Engineer: The target is a PRC-barrel domain containing protein from Actinomycetes, possibly just one domain of it: MTAIVRVDLGLHAAELANQPIIVNGEELGRTRGAVTDVEVGPGWSIIVLGHGWDQTAPARFHAYDHDIVEVSADRFEEGVVPGGGLLGGRFALHVTHPQPTPPDPEAPA

The starting design is a 63-residue minibinder: SLEEFKEELEEIMEFNIEAFKKELEEAADELSEKDREELVSLFAKWLRKSVEQLIEEYEREQQ

Backbone model:
């Protein structure tokens, strides 16, 4: 049983092209165009794009069988590094869990 | 030196793992203790692999 992680790079597709998609420390695929899908096992995962000093900050998610989990990237503002900043590059990853019906935009708390 | 680099990375790694644990504790209403332990394990696994890669790159530059 597997789920799909959909990596949607949006406006950053060129800058983040051909980056390894790392889930729980293992490369499951590489980014291609704007949208790249990879299969993951169900349960908790940590996802990162790239490697070394240029890799993104990590993001966490939980997936159920047959889920599609959407992951997008946003550039950090200078001086902001969520998750401690060791190997966080210039991008953060954001995870959106799909709902059983089409999702509404997420409202701030 | 290589030894200084490794020491710096170990300190950074320990700091980041502890920070991640603290972040997860703030989400304890959403995450069970078992979930948090699993996430820390996954985070540490990724972080150790990343650090090993950086050390290997550093070693290649030294001959």
């Amino acid at each position: 049983m597997t789920a799909i992680v959909r990596v949607d790079l949006g406006l950053h597709a060129a800058e983040l092209a051909n980056q390894p998609i790392i889930v729980n420390g293992e490369e499951l695929g590489r980014t291609r165009g704007a949208v790249t899908d990879v299969e993951v096992g169900p349960g908790w995962s940590i996802i990162v794009l790239g490697h070394g000093w240029d890799q993104t900050a990590p993001a966490r998610f939980h997936a159920y069988d047959h889920d599609i989990v959407e992951v997008s990237a946003d550039r950090f503002e200078e001086g902001v590094v969520p998750g401690g900043g060791l190997l966080g590059g210039r991008f953060a990853l954001h995870v959106t869990h799909p709902q059983p019906t089409p999702p509404d935009p997420e409202a701030p708390a | 030196s290589l030894e200084e680099f490794k020491e710096e990375l170990e300190e950074i790694m320990e700091f980041n793992i502890e920070a991640f644990k603290k972040e997860l504790e703030e989400a304890a209403d959403e995450l069970s203790e078992k979930d948090r332990e699993e996430l820390v394990s996954l985070f540490a696994k990724w972080l150790r692999k990343s650090v090993e890669q950086l050390i290997e790159e550093y070693e290649r530059e030294q001959q």

Where does it sit?

Analyst: Its two helices lie across the target's strands, around W44, V48 and R60, and reach loops carrying N24, W53, Q55, P58 and L86. These structures and binding effects are model predictions, so experiments might show something different.

Engineer: The first variant has F20I and L39S. Binder F20 grazes target I46 and R60, while L39 rests against target W44 and R60. What happens?

Analyst: Computed binding goes down sharply, and no reliable pose emerges. Serine probably gives up a needed hydrophobic contact, though either replacement could be responsible. The starting design remains the template, the best design so far on which each variant is built.

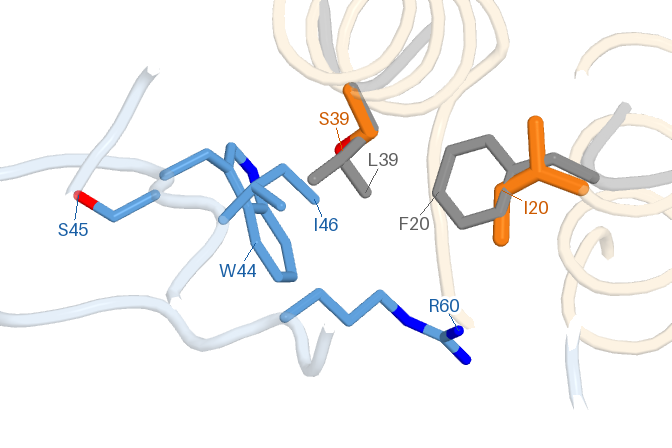
L39S and F20I laid onto the earlier pose, with old side chains gray, new ones orange, and target W44, S45, I46 and R60 blue. Throughout, dashed lines are the polar contacts of just the one model drawn; the text goes by what most predictions agree on, which may be fewer bonds.

Engineer: And K49V? That lysine on helix 2 touches target G25 and hydrogen-bonds to its backbone.

Analyst: Predicted affinity is about the same, so the template stays. Valine still touches G25 without the hydrogen bond. New bonds from binder K45 to the target's N24 backbone and from binder S50 to target Q55 may compensate.

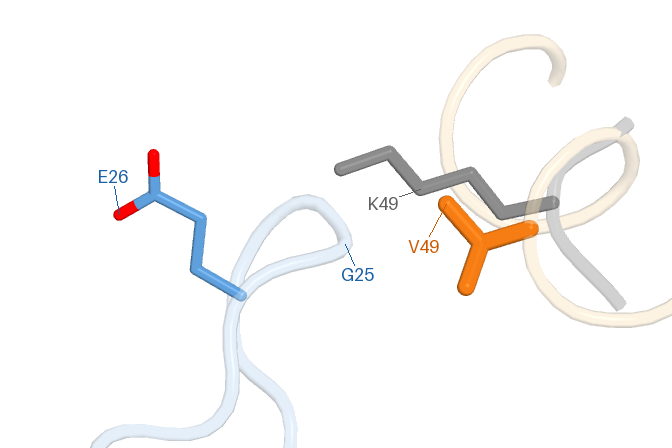
K49V beside target G25 and E26.

Engineer: What about L39W, changing only the leucine against target W44 and R60?

Analyst: This variant is predicted to bind far more weakly and has no dependable placement. The indole is probably too bulky for the space against the strands.

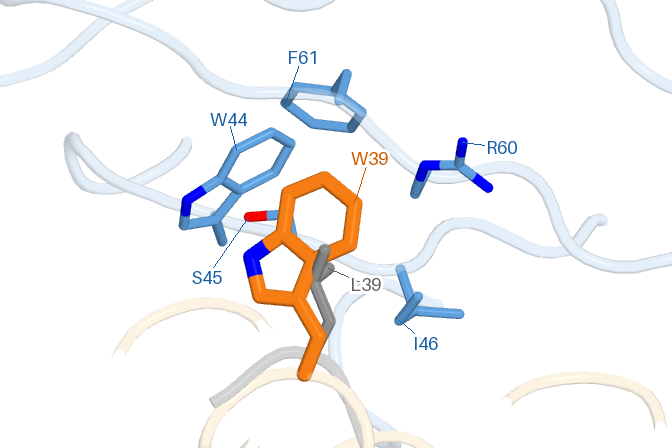
L39W laid onto the earlier pose, with target W44, S45, I46, R60 and F61.

Engineer: Next come E38Q and L39F. Both original residues lean on target W44, and the leucine also meets R60.

Analyst: Predicted affinity decreases. Q38 has no stable contact, while F39 lies against target W44, S45 and I46. Target R60 loses binder L24 and switches its salt bridge from binder E23 to E30. The ring may fit only by disturbing its neighbors, but the lost E38 contact could also matter.

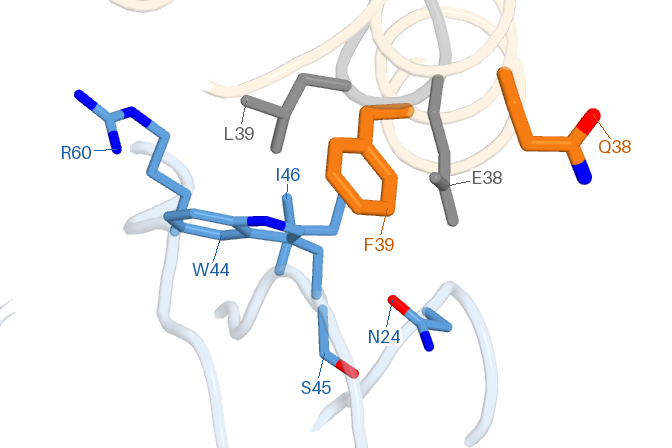
L39F and E38Q with target N24, W44, S45, I46 and R60.

Engineer: D35N alters an aspartate on helix 2 that touches target W44 and hydrogen-bonds to it. How does that fare?

Analyst: Computed binding goes down a long way, leaving no trustworthy pose. The carboxylate may accept the indole's hydrogen bond better than a neutral amide does, or it may stabilize the start of the helix.

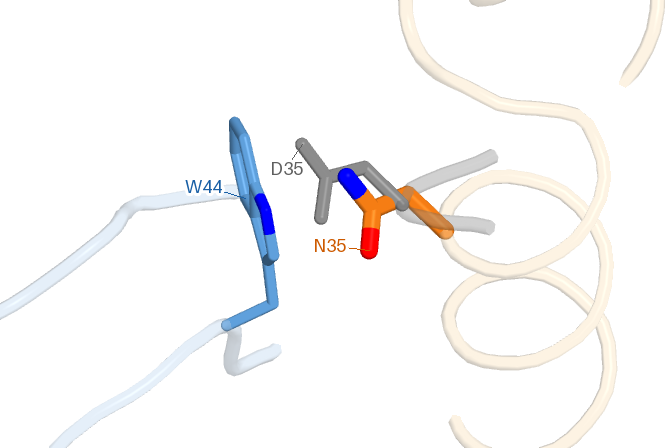
D35N beside target W44.

Engineer: What of N16D with F43I? Binder N16 brushes target G83 and G84, and F43 sits against target P58.

Analyst: Predicted affinity decreases greatly, and the binder's position becomes uncertain. Aromatic rings pack well on proline, so losing one could hurt, as could placing a charge beside the glycine loop. The two effects can't be separated here.

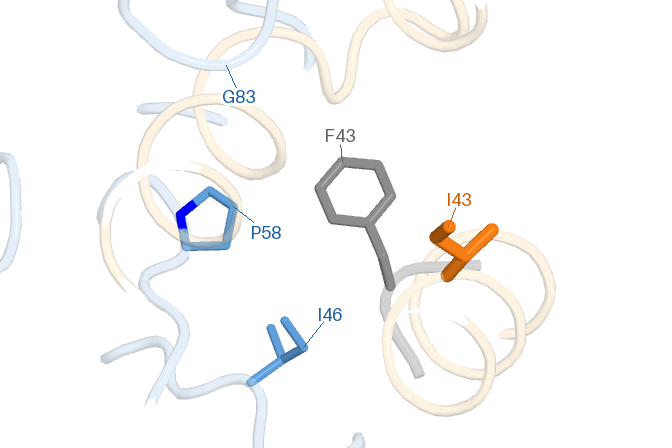
F43I laid onto the earlier pose, with target I46, P58 and G83.

Engineer: Then S50T, where the serine on helix 2 only just reaches target Q55.

Analyst: Computed binding goes up, and this becomes the template. T50 hydrogen-bonds to target Q55, as does binder W46, and binder Q53 now meets target H51. Threonine's extra methyl may hold the hydroxyl in a useful orientation.

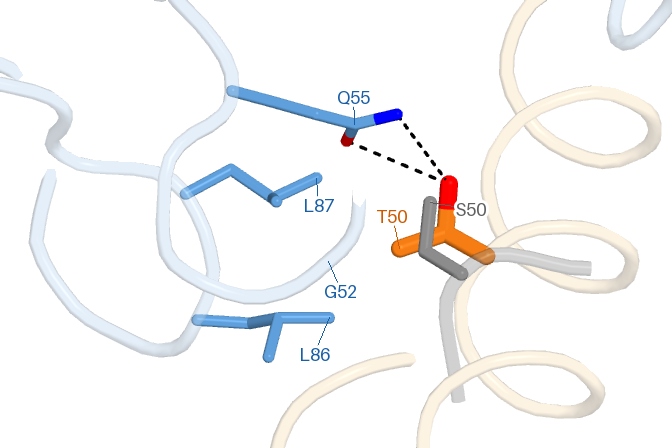
S50T with target G52, Q55, L86 and L87.

Engineer: How about E30D and L42V? Binder E30 has no lasting contact, and L42 lies against target N24 and W44.

Analyst: The pair is predicted to bind more weakly. V42 keeps target N24 but trades W44 for S45, and binder W46 loses its packing against target Q55. A shorter, branched side chain may seat helix 2 less well, though E30D could contribute.

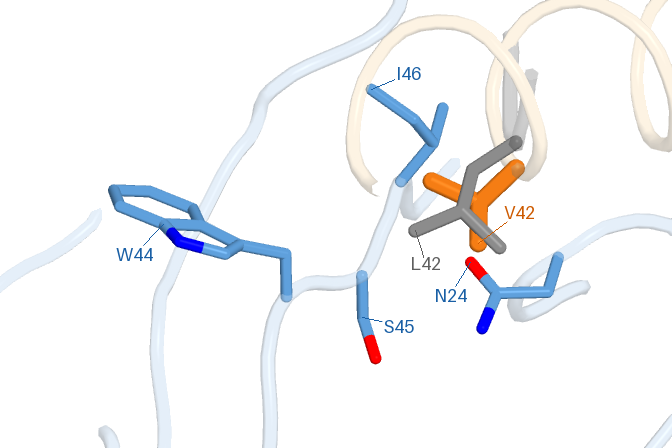
L42V with target N24, W44, S45 and I46.

Engineer: L42N changes that same leucine, together with F43Y at the ring on target P58.

Analyst: Predicted affinity increases, and both replacements join the template. N42 hydrogen-bonds to target N24, Y43 keeps target P58, and both touch target I46. A polar partner for N24 and a retained ring plausibly outweigh the losses, which include binder D35's hydrogen bond to target W44. Neither replacement can take the credit alone.

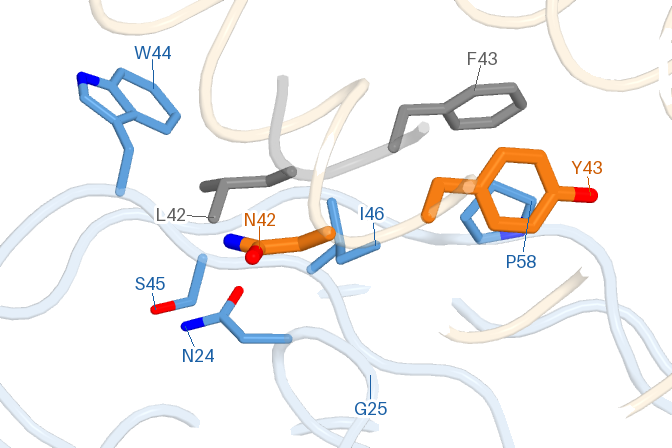
L42N and F43Y with target N24, G25, W44, S45, I46 and P58.

Engineer: Now E23I and L39N. Binder E23 forms a salt bridge with target R60, and L39 currently covers target W44, S45 and I46.

Analyst: Computed binding goes down steeply, with no convincing pose. The variant removes a charge pair and puts an amide on a largely hydrophobic patch, and either might be the cause.

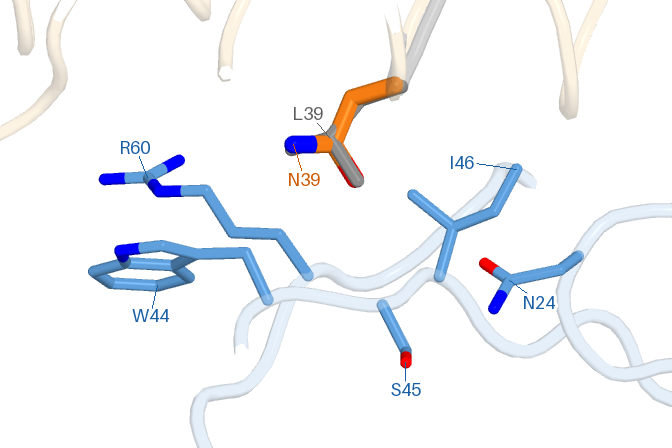
L39N laid onto the earlier pose, with target N24, W44, S45, I46 and R60.

Engineer: What if the glutamate in that salt bridge changes alone, as E23Y?

Analyst: Predicted affinity hardly moves, and the template keeps E23. Tyrosine lies against target A59, R60 and P82 and hydrogen-bonds to R60's side chain and backbone. Those contacts seem to make up for the lost charge pair.

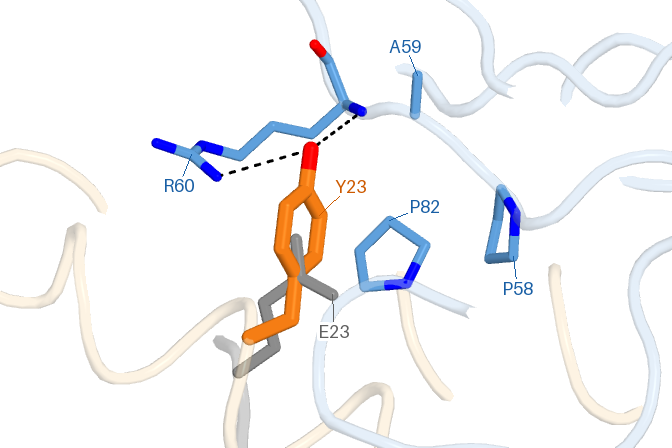
E23Y with target P58, A59, R60 and P82.

Engineer: M13K and K21R both fall on helix 1, at positions without a steady target contact.

Analyst: This variant is predicted to bind more tightly, so both are carried forward. Neither new residue engages the target steadily, and the contacts don't explain the gain.

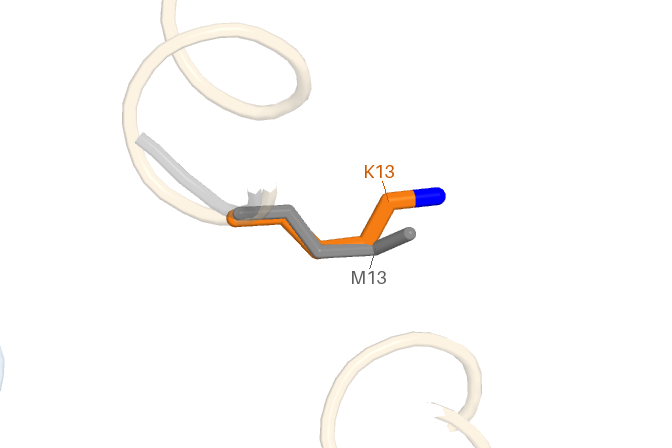
M13K, with no target residue close enough to be drawn.

Engineer: And L9F with E23R? Binder L9 touches target W53, while E23 pairs with target R60.

Analyst: There is a large decrease in predicted affinity, and the pose shifts. F9 still meets W53, but R23 only skims target G83 and G84, and binder I12 and F15 lose loop contacts. Repulsion between the new arginine and target R60 is a likely factor, although the larger F9 may also move the binder.

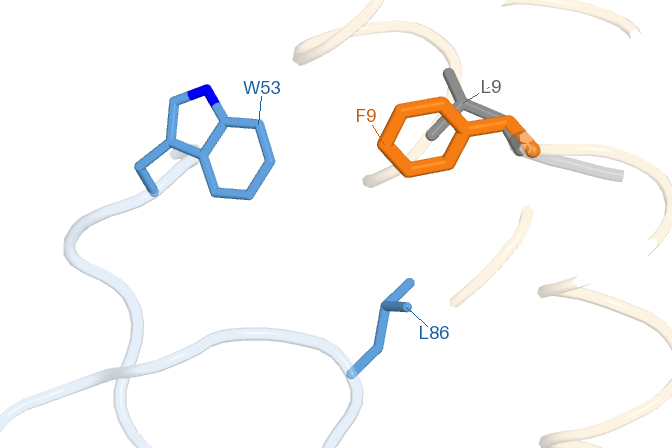
L9F with target W53 and L86, the old binder laid onto the new pose.

Engineer: Next are W46I and Q53L. Binder W46 contacts target I22, V48, H51 and Q55, hydrogen-bonding to Q55. Binder Q53 touches and hydrogen-bonds to target H51.

Analyst: Computed binding goes down heavily. The isoleucine reaches target I22, G25 and V48, and the leucine stays on H51, but both hydrogen bonds disappear. Hydrophobic contact alone appears insufficient here, though each replacement's share is unknown.

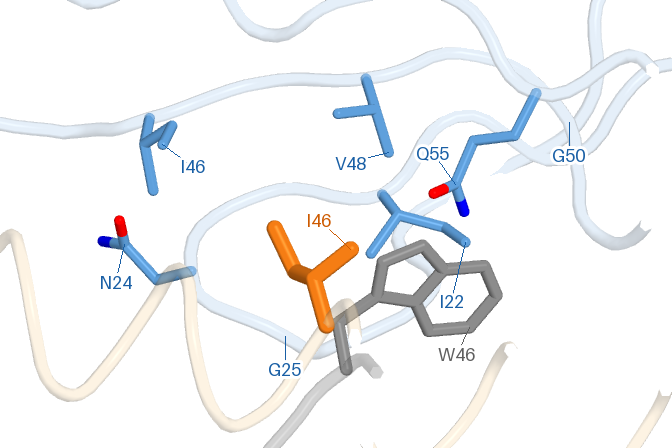
W46I with target I22, N24, G25, I46, V48, G50 and Q55.

Engineer: What about I12L and L47S? Binder I12 rests on target W53, and L47 lightly touches target Q55 and L87.

Analyst: The variant is predicted to bind much more weakly. The pose shifts, neither new residue holds a contact, and binder F5 and L9 come off target W53. Isoleucine's shape may matter to that cluster, or L47 may support the packing of the helices.

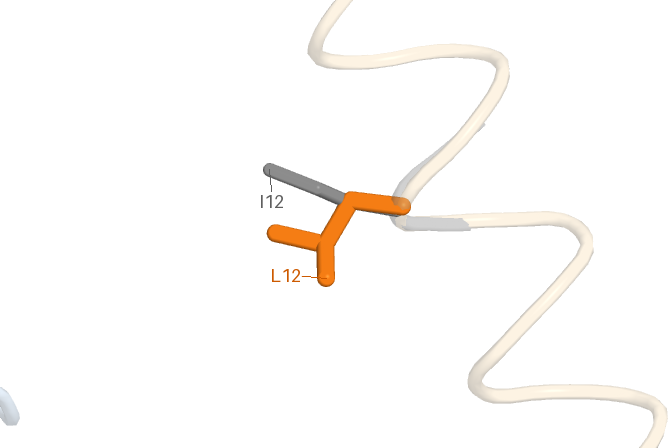
I12L, the old binder laid onto the new pose, with no target residue near enough to be drawn.

Engineer: And L31F? That leucine, in the loop between the helices, nestles against target W44 and R60.

Analyst: Predicted affinity decreases sharply, and no credible pose remains. There is probably too little room for the ring.

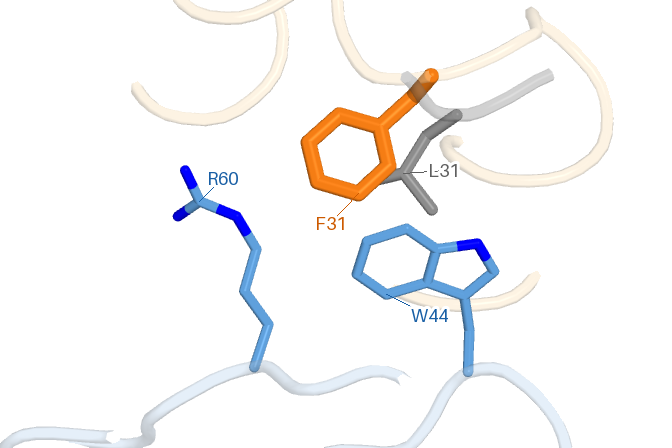
L31F with target W44 and R60.

Engineer: Which design comes out best overall?

Analyst: The template carrying M13K, K21R, L42N, F43Y and S50T, which is predicted to bind far more tightly than the start and has a confidently modelled interface: SLEEFKEELEEIKEFNIEAFRKELEEAADELSEKDREELVSNYAKWLRKTVEQLIEEYEREQQ

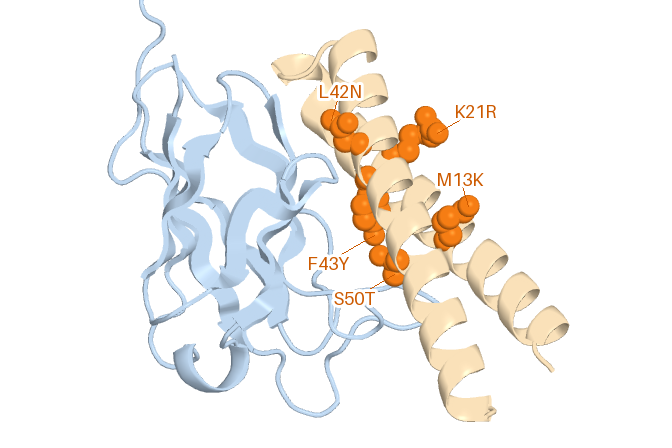
The final complex, with the target pale blue, the binder pale orange and the side chains that differ from the start as orange spheres.

Engineer: So what does this target want from a binder?

Analyst: The predictions favor leucines at binder positions 31 and 39 against target W44, with aspartate at 35 nearby. Target R60 is served about equally by glutamate or tyrosine at 23. Binder F5, L9, I12 and L54 form a hydrophobic cluster around target W53, and rings at 20 and 43 cover target I46 and P58.

Along helix 2, they favor side chains that both pack and hydrogen-bond: asparagine at 42 for target N24, tryptophan at 46 and threonine at 50 for target Q55, and glutamine at 53 for target H51. Of those, only the threonine's benefit is isolated. Position 49 accepts lysine or valine.

They argue against phenylalanine at 31, tryptophan at 39 and asparagine at 35. With less certainty, because the replacements come in pairs, they also disfavor a polar residue at 39, a positive charge facing target R60, and losing the binder's rings at 43 or 46.